Side-chain changes in a nanobody against a rhodanese domain-containing protein

An aspartate on one of the target's helices sits amid the site considered here, with an arginine a turn away and leucines and aromatic residues across the surrounding surface. The target is a rhodanese domain-containing protein from a Gammaproteobacteria bacterium, and the binder is a 120-residue nanobody. All structures and changes in binding come from computation on predicted interfaces, and none is measured.

Target sequence: MSDVQNWDPTLYTLGQTHRDLLNLVVANTTDNQLQLTLEQLDSLRAIFLIDARTWTEFASDKKDAEVVSWIKLFTLCPEQYSGFDREDDSPVIALVRVLRLRGGYPTYLTAWIKQHSTNRFLPHGSLADRLSKN

Starting nanobody: QVQLQESGGGSVQAGGSLRLSCVASGSTSSILLMDWYRQAPGKQRELVAGILPNGAASYGDFVKGRFTISRDNAKNTVYLQMDSLKPEDTAVYYCAALTYSPGSPFKLYWGHGTQVTVSS

Computed backbone of the complex, before any changes:
């Protein structure tokens, strides 16, 4: 039987509309200050809650610089706006992992993230797993 | 188009509980995020909580575990369980729904609000 009742399963996918939103917000950011409309804010909050596997799949075919810009965006969002997750389900963690596994993670980025976030799980994620799979 | 109807507001003593409901109608299959916001007189509207269809939720910083958002997708209804209420929680509470359709921008719809009054 269906695992979806009154909602469209494509709501959990990330695609070009989301990519365009992310890149527009990045382009409008100056001096690490986000300038979000209420619709942009709510939209970012919605996709911020989407799970790590979906973010991983979405980022897999995107350029390193684009993924870095989204890492920075989602590092800044919880510090400047209410309602973003500050625990180990931040998209930053999945996006960082994608870059690290493919050799595209800039050496400066960990320090930058720690400088701009109070979230103790960034950028590496939960400490619950000491099973080094990578 | 989406229409939202809140219910469950009212008056309660400090320390008490209330449960708000919001029923969505119209193009409900496109609803991604359902939110509660609140606005007290002379203050800005602020996020209380939001929830995705799969149950993933986030909360405004002031909530501190006192409120719980939940969602019944079959009924297109979102709930806000408010416990340990304080006079500072007195506000109009608004339901909001963020819709997404392929090829269209996100759009945010608002309900009319329901009054919550917490007396000391």
């Amino acid at each position: 039987m269906s695992d979806v009742q009154n909602w469209d399963p494509t709501l959990y996918t990330l695609g070009q509309t989301h990519r365009d939103l992310l890149n527009l917000v990045v382009a409008n950011t100056t001096d690490n200050q986000l300038q979000l409309t209420l619709e942009q804010l709510d939209s970012l909050r919605a996709i911020f809650l989407i799970d790590a596997r979906t973010w991983t799949e979405f980022a897999s075919d995107k350029k390193d610089a684009e993924v870095v810009s989204w890492i920075k965006l989602f590092t800044l969002c919880p510090e400047q706006y209410s309602g973003f997750d500050r625990e180990d389900d931040s998209p930053v963690i999945a996006l960082v992992r994608v870059l690290r596994l493919r050799g595209g993670y800039p050496t400066y980025l960990t320090a930058w993230i720690k400088q701009h976030s109070t979230n103790r799980f960034l950028p590496h994620g939960s400490l619950a797993d000491r099973l080094s799979k990578n | 188009q989406v229409q939202l109807q809140e219910s469950g507001g009212g008056s309660v003593q400090a320390g008490g509980s209330l449960r708000l409901s919001c029923v969505a109608s119209g193009s409900t299959s496109s609803i991604l995020l359902m939110d509660w916001y609140r606005q007290a007189p002379g203050k800005q509207r602020e996020l209380v909580a939001g929830i995705l269809p799969n149950g993933a939720a986030s909360y405004g910083d002031f909530v501190k575990g006192r409120f719980t958002i939940s969602r019944d997708n079959a009924k297109n209804t979102v709930y806000l369980q408010m416990d340990s209420l304080k006079p500072e929680d007195t506000a109009v509470y608004y339901c909001a729904a963020l819709t997404y359709s392929p090829g269209s921008p996100f759009k945010l719809y608002w309900g009319h609000g329901t009054q919550v009054t917490v007396s000391s």

Residues are numbered sequentially along each chain, without an antibody numbering scheme. At the start, binder Asp35 lies near target Asp42 and forms a salt bridge with target Arg45. The CDR2 loop reaches from target Trp7 and Tyr12 to Leu49, while CDR3 covers target Thr17, His18, Leu21 and Ser43. Each step mutates the template, the best design so far, and is compared with it. Mutations are carried forward only where stated.

In the p.Pro53Asn and p.Ser104Arg variant, predicted recognition of the target is intact. In CDR2, Pro53 rests against target Trp7 and Tyr12, whereas asparagine gives up Trp7 and adds a hydrogen bond to Tyr12, possibly an even trade. CDR3 position 104 only grazes target Thr17 with either side chain. The template stays.

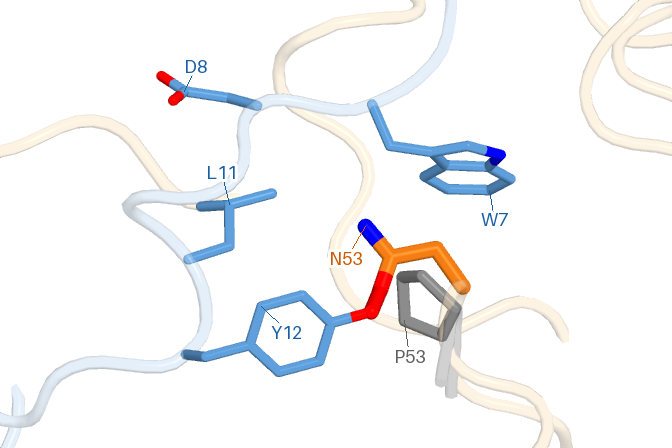
The p.Pro53Asn mutation beside target Trp7, Asp8, Leu11 and Tyr12, with the old side chain gray, the new one orange and target residues blue. Only one of the repeated predictions is pictured each time, with dashes for its possible hydrogen bonds; the text goes by what most predictions agree on, which may be fewer bonds.

The p.Leu98Tyr variant's engagement with the target is predicted to fade sharply. Leu98, in CDR3, lies against target Asp42 and Ser43, and with tyrosine the complex cannot be modelled with confidence. A long, rigid ring may not fit against this helix.

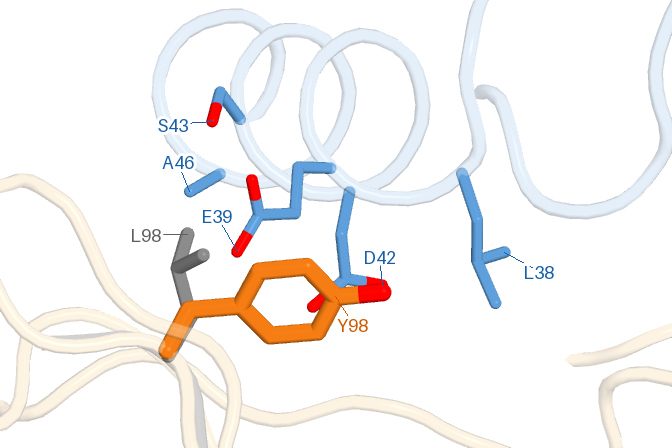
The p.Leu98Tyr variant laid onto the template's pose, near target Glu39, Asp42 and Ser43.

Together, p.Leu33Arg and p.Ser104Lys are expected to make a much looser binder than the template. No reliable pose emerges. Leu33, in CDR1, packs against target Arg45 and Ala46, so arginine could bring like charges together, although the accompanying change at the rim, near target Thr17, is not tested separately.

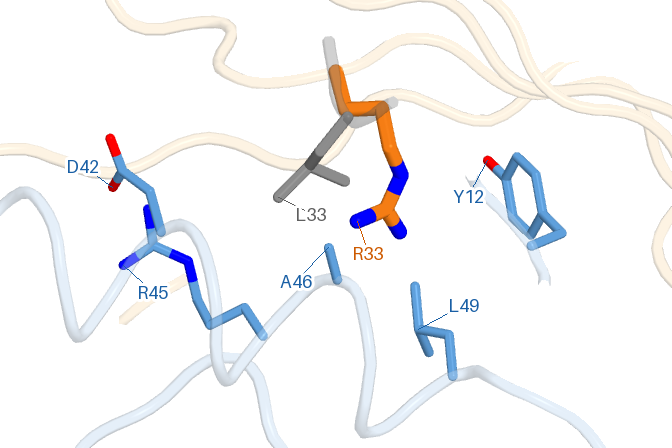
The p.Leu33Arg mutation near target Asp42, Arg45 and Ala46.

For the binder in complex with the target, p.Ser58Leu is predicted to be a strongly affinity-enhancing change. Ser58, in CDR2, touches target Leu49 and hydrogen-bonds to target Arg45 and the Gly83 backbone. Leucine forfeits those bonds and packs against Arg45 and Leu49, suggesting that the arginine's hydrocarbon stem and the nearby leucine favor a nonpolar partner. Target Arg45 also loses its contact with binder Leu33 and its salt bridge to binder Asp35, gaining a hydrogen bond from binder Tyr37, while binder Asp61 meets target Ser82. This variant becomes the template.

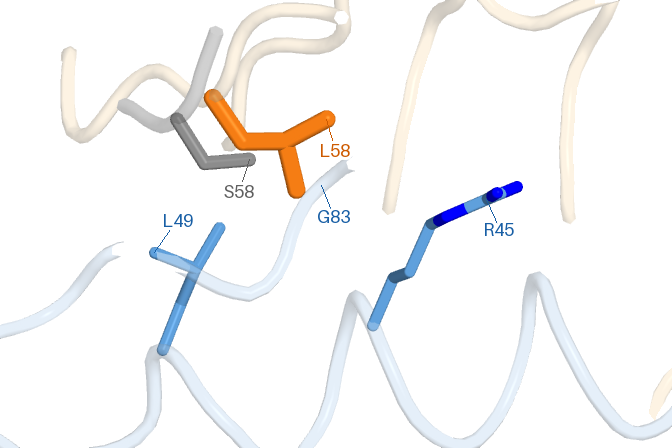
The p.Ser58Leu mutation with target Arg45, Leu49 and Gly83.

In the p.Asn54Thr variant, recognition of the target is computed to be about the same. This CDR2 position still leans on target Tyr12 but loses a backbone hydrogen bond to it, while binder Phe106 picks up target Thr17. The bond appears dispensable or compensated, and the template keeps asparagine.

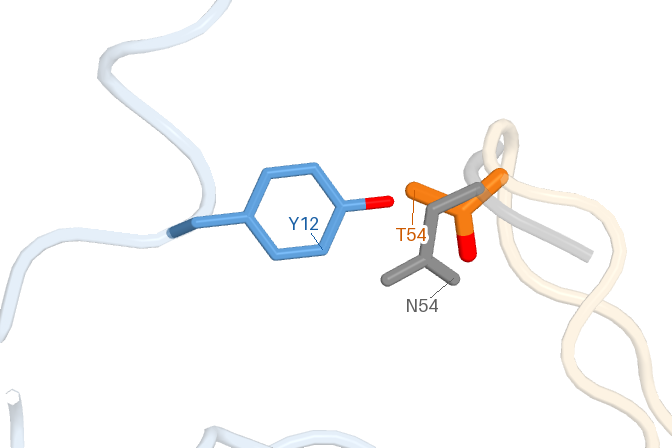
The p.Asn54Thr mutation beside target Tyr12.

With p.Pro53Ser and p.Ala56Ser, engagement with the target is expected to intensify. Ser53 retains proline's contact with target Trp7 and forms hydrogen bonds to Tyr12, including one through the backbone. Unlike proline, serine offers a backbone NH and a hydroxyl. Binder Leu32 and Leu52 also close onto Tyr12, and binder Asn54 onto Trp7. Position 56, likewise in CDR2, only brushes target Leu49 before and after. The contacts point to Ser53, but neither mutation is isolated, and both enter the template.

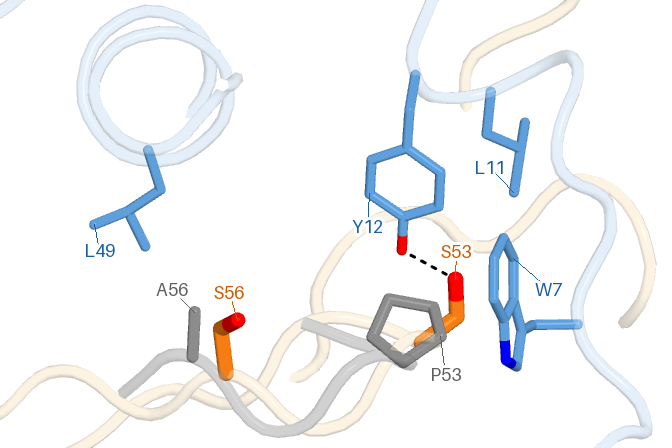
The p.Pro53Ser and p.Ala56Ser mutations with target Trp7, Tyr12 and Leu49.

The pair p.Leu58Glu and p.Pro102Tyr makes for a far looser binder in the prediction. The variant has no dependable pose. Glutamate might seem a match for target Arg45, but it removes the leucine that packs there. Tyrosine meanwhile replaces a CDR3 proline that skims target Thr10, and either change could be responsible.

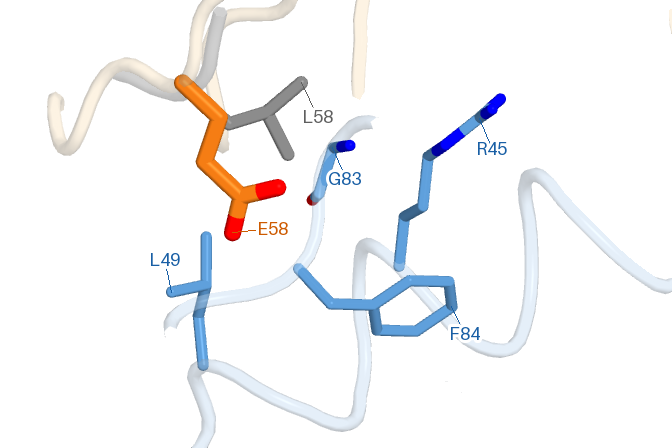
The p.Leu58Glu variant laid onto the template's pose, near target Arg45, Leu49 and Gly83.

Within the complex, p.Pro102Leu is modelled as an affinity-reducing change. The faint contact with target Thr10 gives way to no stable contact, and binder Asp61 loses a backbone hydrogen bond to target Ser82. Proline may matter mainly by constraining the shape of CDR3.

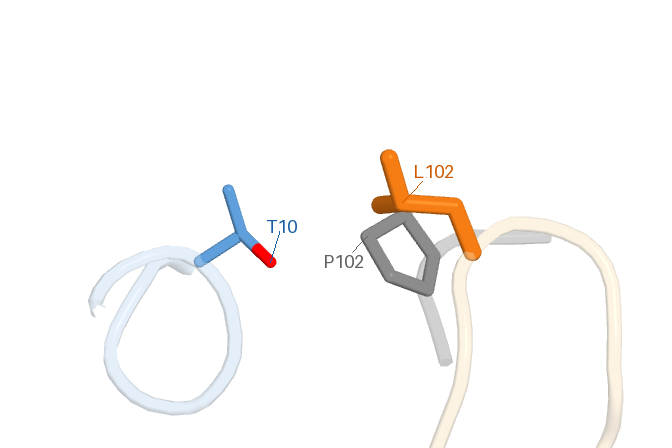
The p.Pro102Leu mutation near target Thr10.

In the p.Ile31Ser and p.Leu52Val variant, predicted recognition is much poorer. Leu52, in CDR2, spans target Tyr12, Ala46 and Leu49, but the shorter valine reaches only Leu49. CDR1 position 31 loses its slight touch on target Leu11. The binder shifts, parting its Leu32 from target Ala46 and breaking the bonds from its Ser53 to target Tyr12. Lost hydrophobic reach is a plausible cause, though the mutations cannot be separated.

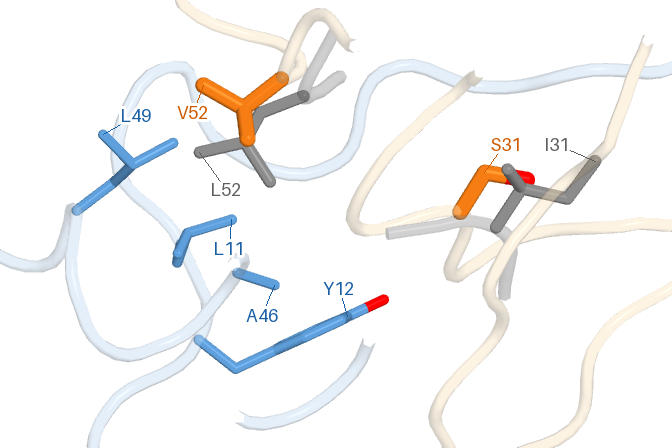
The p.Leu52Val and p.Ile31Ser mutations with target Leu11, Tyr12, Ala46 and Leu49.

With p.Ser29Tyr and p.Tyr100Ala, modelled engagement fades greatly. Tyr100, in CDR3, covers target Leu11, Thr17 and His18, and alanine holds none of them. CDR1 position 29 merely exchanges glancing contacts with target Asp8 and Leu11 for others with Gln5 and Asn6. Removal of the CDR3 ring is the likelier cause.

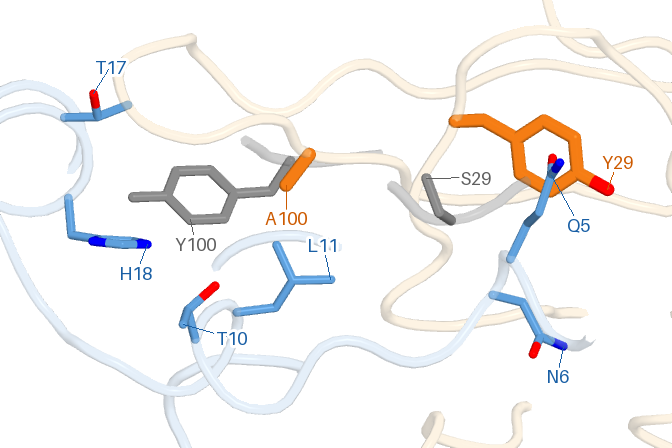
The p.Tyr100Ala and p.Ser29Tyr mutations with target Gln5, Asn6, Leu11, Thr17 and His18.

Combining p.Ile31Trp and p.Leu98Val is expected to give a much looser binder. The complex cannot be placed confidently. Valine may fall short of target Asp42 and Ser43, or tryptophan may be too bulky where isoleucine just reaches target Leu11.

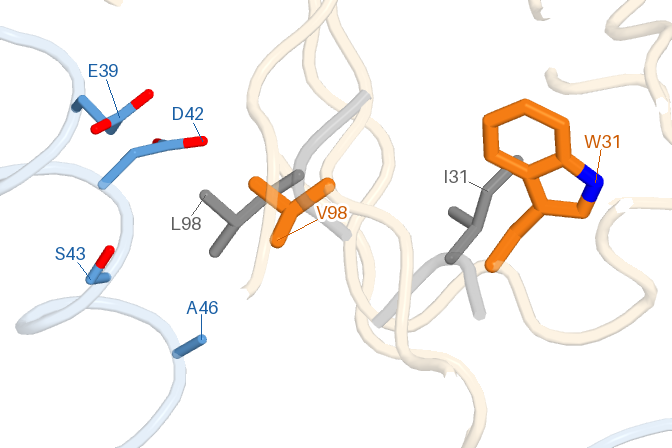
The variant with p.Leu98Val and p.Ile31Trp laid onto the template's pose, near target Asp42, Ser43 and Ala46.

For the bound nanobody, p.Tyr100Met is predicted to reduce affinity. Methionine keeps target Leu11 and His18 but misses Thr17, and a new hydrogen bond from binder Asn76 to target Asn6 does not make up the difference. A broad, flat ring seems to suit this patch better than a flexible chain.

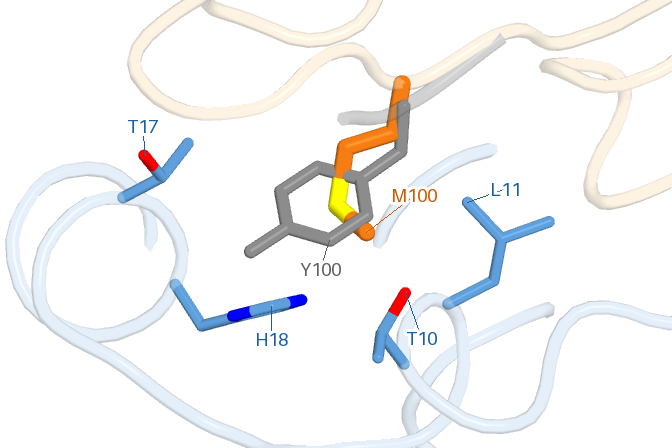
The p.Tyr100Met mutation with target Leu11, Thr17 and His18.

In the p.Leu33Ala and p.Phe106Leu variant, recognition is computed to be far poorer. Leu33 contacts target Ala46, and Phe106, in CDR3, nestles among target Thr17, His18, Leu21 and Ser43. With both reduced in size, no credible pose is found, perhaps because too much packing surface is lost at one or both positions.

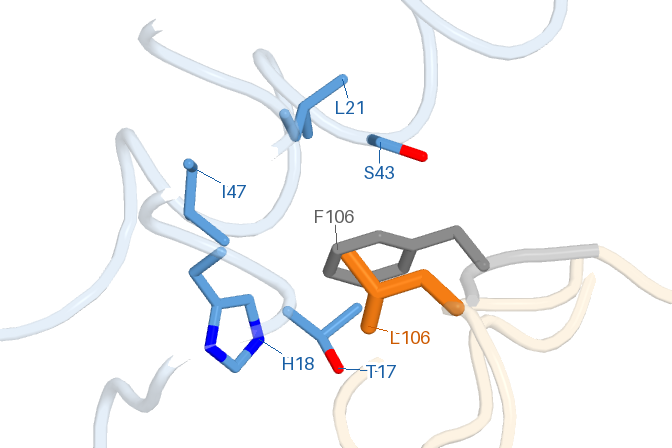
The p.Phe106Leu mutation near target Thr17, His18, Leu21 and Ser43.

The engagement of the p.Ile31Leu and p.Asp35Tyr variant is expected to fade steeply. Tyrosine removes the CDR1 negative charge facing target Asp42, yet the model yields no trustworthy pose. The ring may be too large for this spot, although the subtler change beside target Leu11 could contribute.

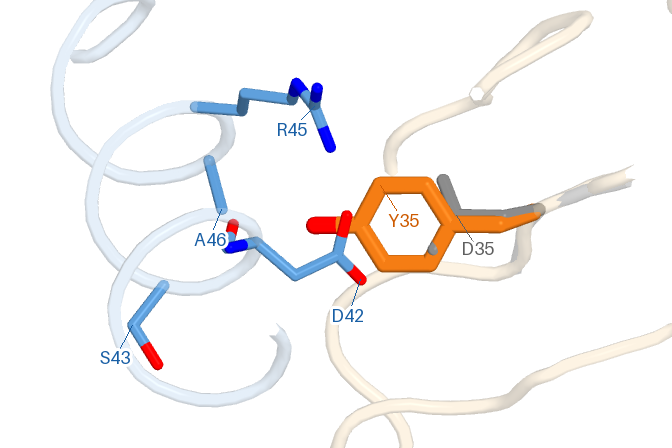
The p.Asp35Tyr variant laid onto the template's pose, near target Asp42, Arg45 and Ala46.

Together, p.Ser29Thr and p.Asp35Thr make a predicted tighter binder than the template. Thr35 hydrogen-bonds to target Asp42, where aspartate presented a like charge. Binder Leu33 and Tyr37 now pack against Asp42, and the binder's own Arg45 meets target Leu38. Position 29 still only skirts target Asp8 and Leu11. Replacing repulsion with a compact hydrogen-bond donor probably explains the gain, though it is not tested alone. Both mutations join the template.

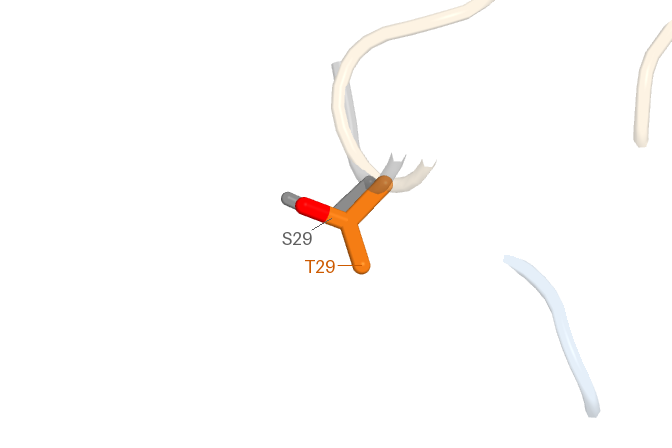
The p.Ser29Thr mutation, with no target residue close enough to be drawn.

In the complex, p.Leu58Phe with p.Leu98Phe is computed to be a strongly affinity-reducing change. Rings replace the leucines against target Arg45 and against target Asp42 and Ser43, leaving the binding geometry uncertain. Crowding at position 98 would agree with the tyrosine result, but position 58 may share the blame.

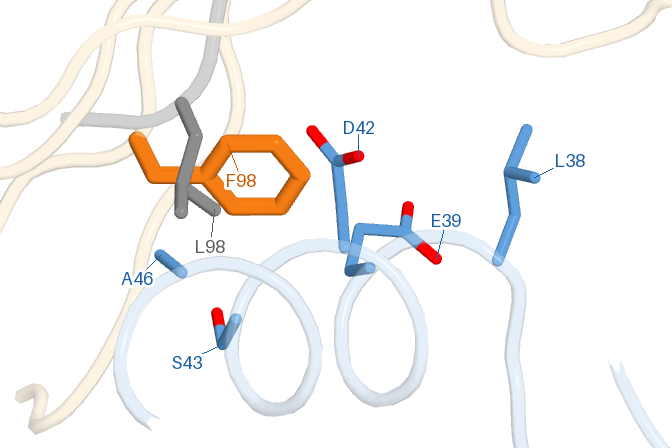
The p.Leu98Phe mutation near target Glu39, Asp42 and Ser43.

In the p.Ser53Pro and p.Leu58Ser variant, predicted recognition is poorer. Both positions return to their starting residues. Proline packs against target Trp7 and Tyr12 without serine's hydrogen bonds, and binder Leu32 leaves Tyr12. Ser58 touches target Gly83 in place of Arg45. The result is consistent with the earlier gains at these positions.

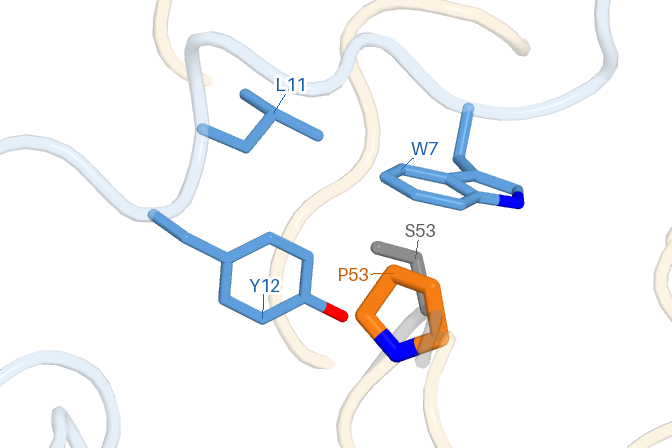
The p.Ser53Pro mutation with target Trp7, Leu11 and Tyr12.

The p.Leu33Tyr variant's engagement is predicted to fade markedly. Tyrosine keeps leucine's contacts with target Asp42 and Ala46 and adds target Arg45. Binder Leu58 gains target Gly83, while binder Arg45 loses target Leu38. These contacts do not account for so large a decline.

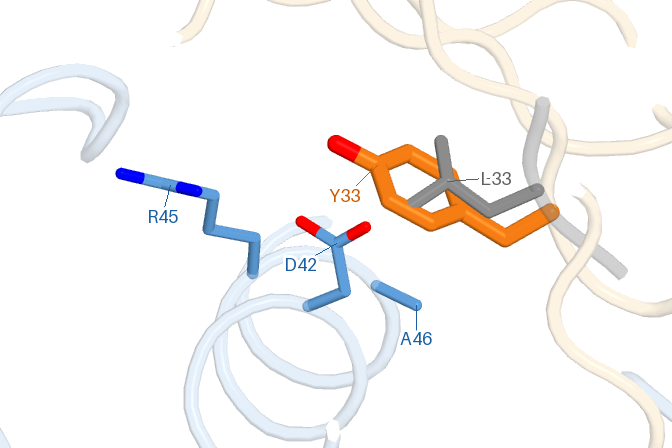
The p.Leu33Tyr mutation with target Asp42, Arg45 and Ala46.

The best design carries p.Ser29Thr, p.Asp35Thr, p.Pro53Ser, p.Ala56Ser and p.Ser58Leu. Its interface is modelled with confidence, and it is predicted to bind far better than the starting nanobody.

Final nanobody: QVQLQESGGGSVQAGGSLRLSCVASGSTTSILLMTWYRQAPGKQRELVAGILSNGSALYGDFVKGRFTISRDNAKNTVYLQMDSLKPEDTAVYYCAALTYSPGSPFKLYWGHGTQVTVSS

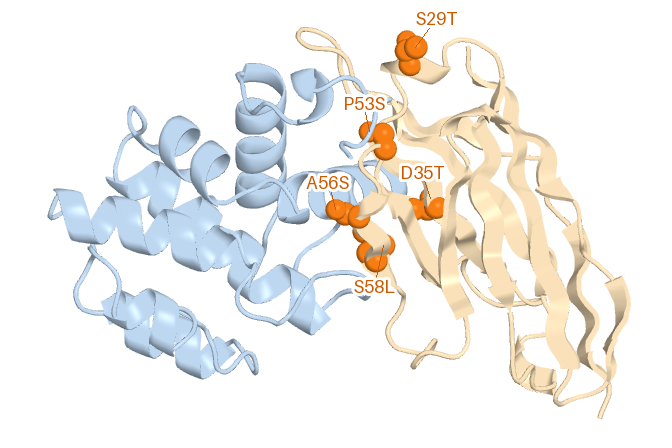
The final complex, with the target pale blue, the binder pale orange and side chains that differ from the start shown as orange spheres.

The predictions favor a binder that meets the target's Asp42 to Leu49 stretch with leucines at positions 33, 52, 58 and 98, and that offers target Asp42 neutral hydrogen-bond donors, Thr35 and framework Tyr37. They favor a small polar residue at binder position 53 facing target Tyr12, and the aromatic binder residues Tyr100 and Phe106 over the patch around target Thr17 and His18, with Pro102 kept in the loop. Evidence from single mutations supports Leu33, Leu58, Leu98, Tyr100 and Pro102, while the other preferences rest on paired changes or contacts alone. The predictions argue against tyrosine at binder positions 33 and 98 and, less directly, against a negative charge or a large ring at 35, charged residues at 33 or 58, and smaller side chains at 52 or 106.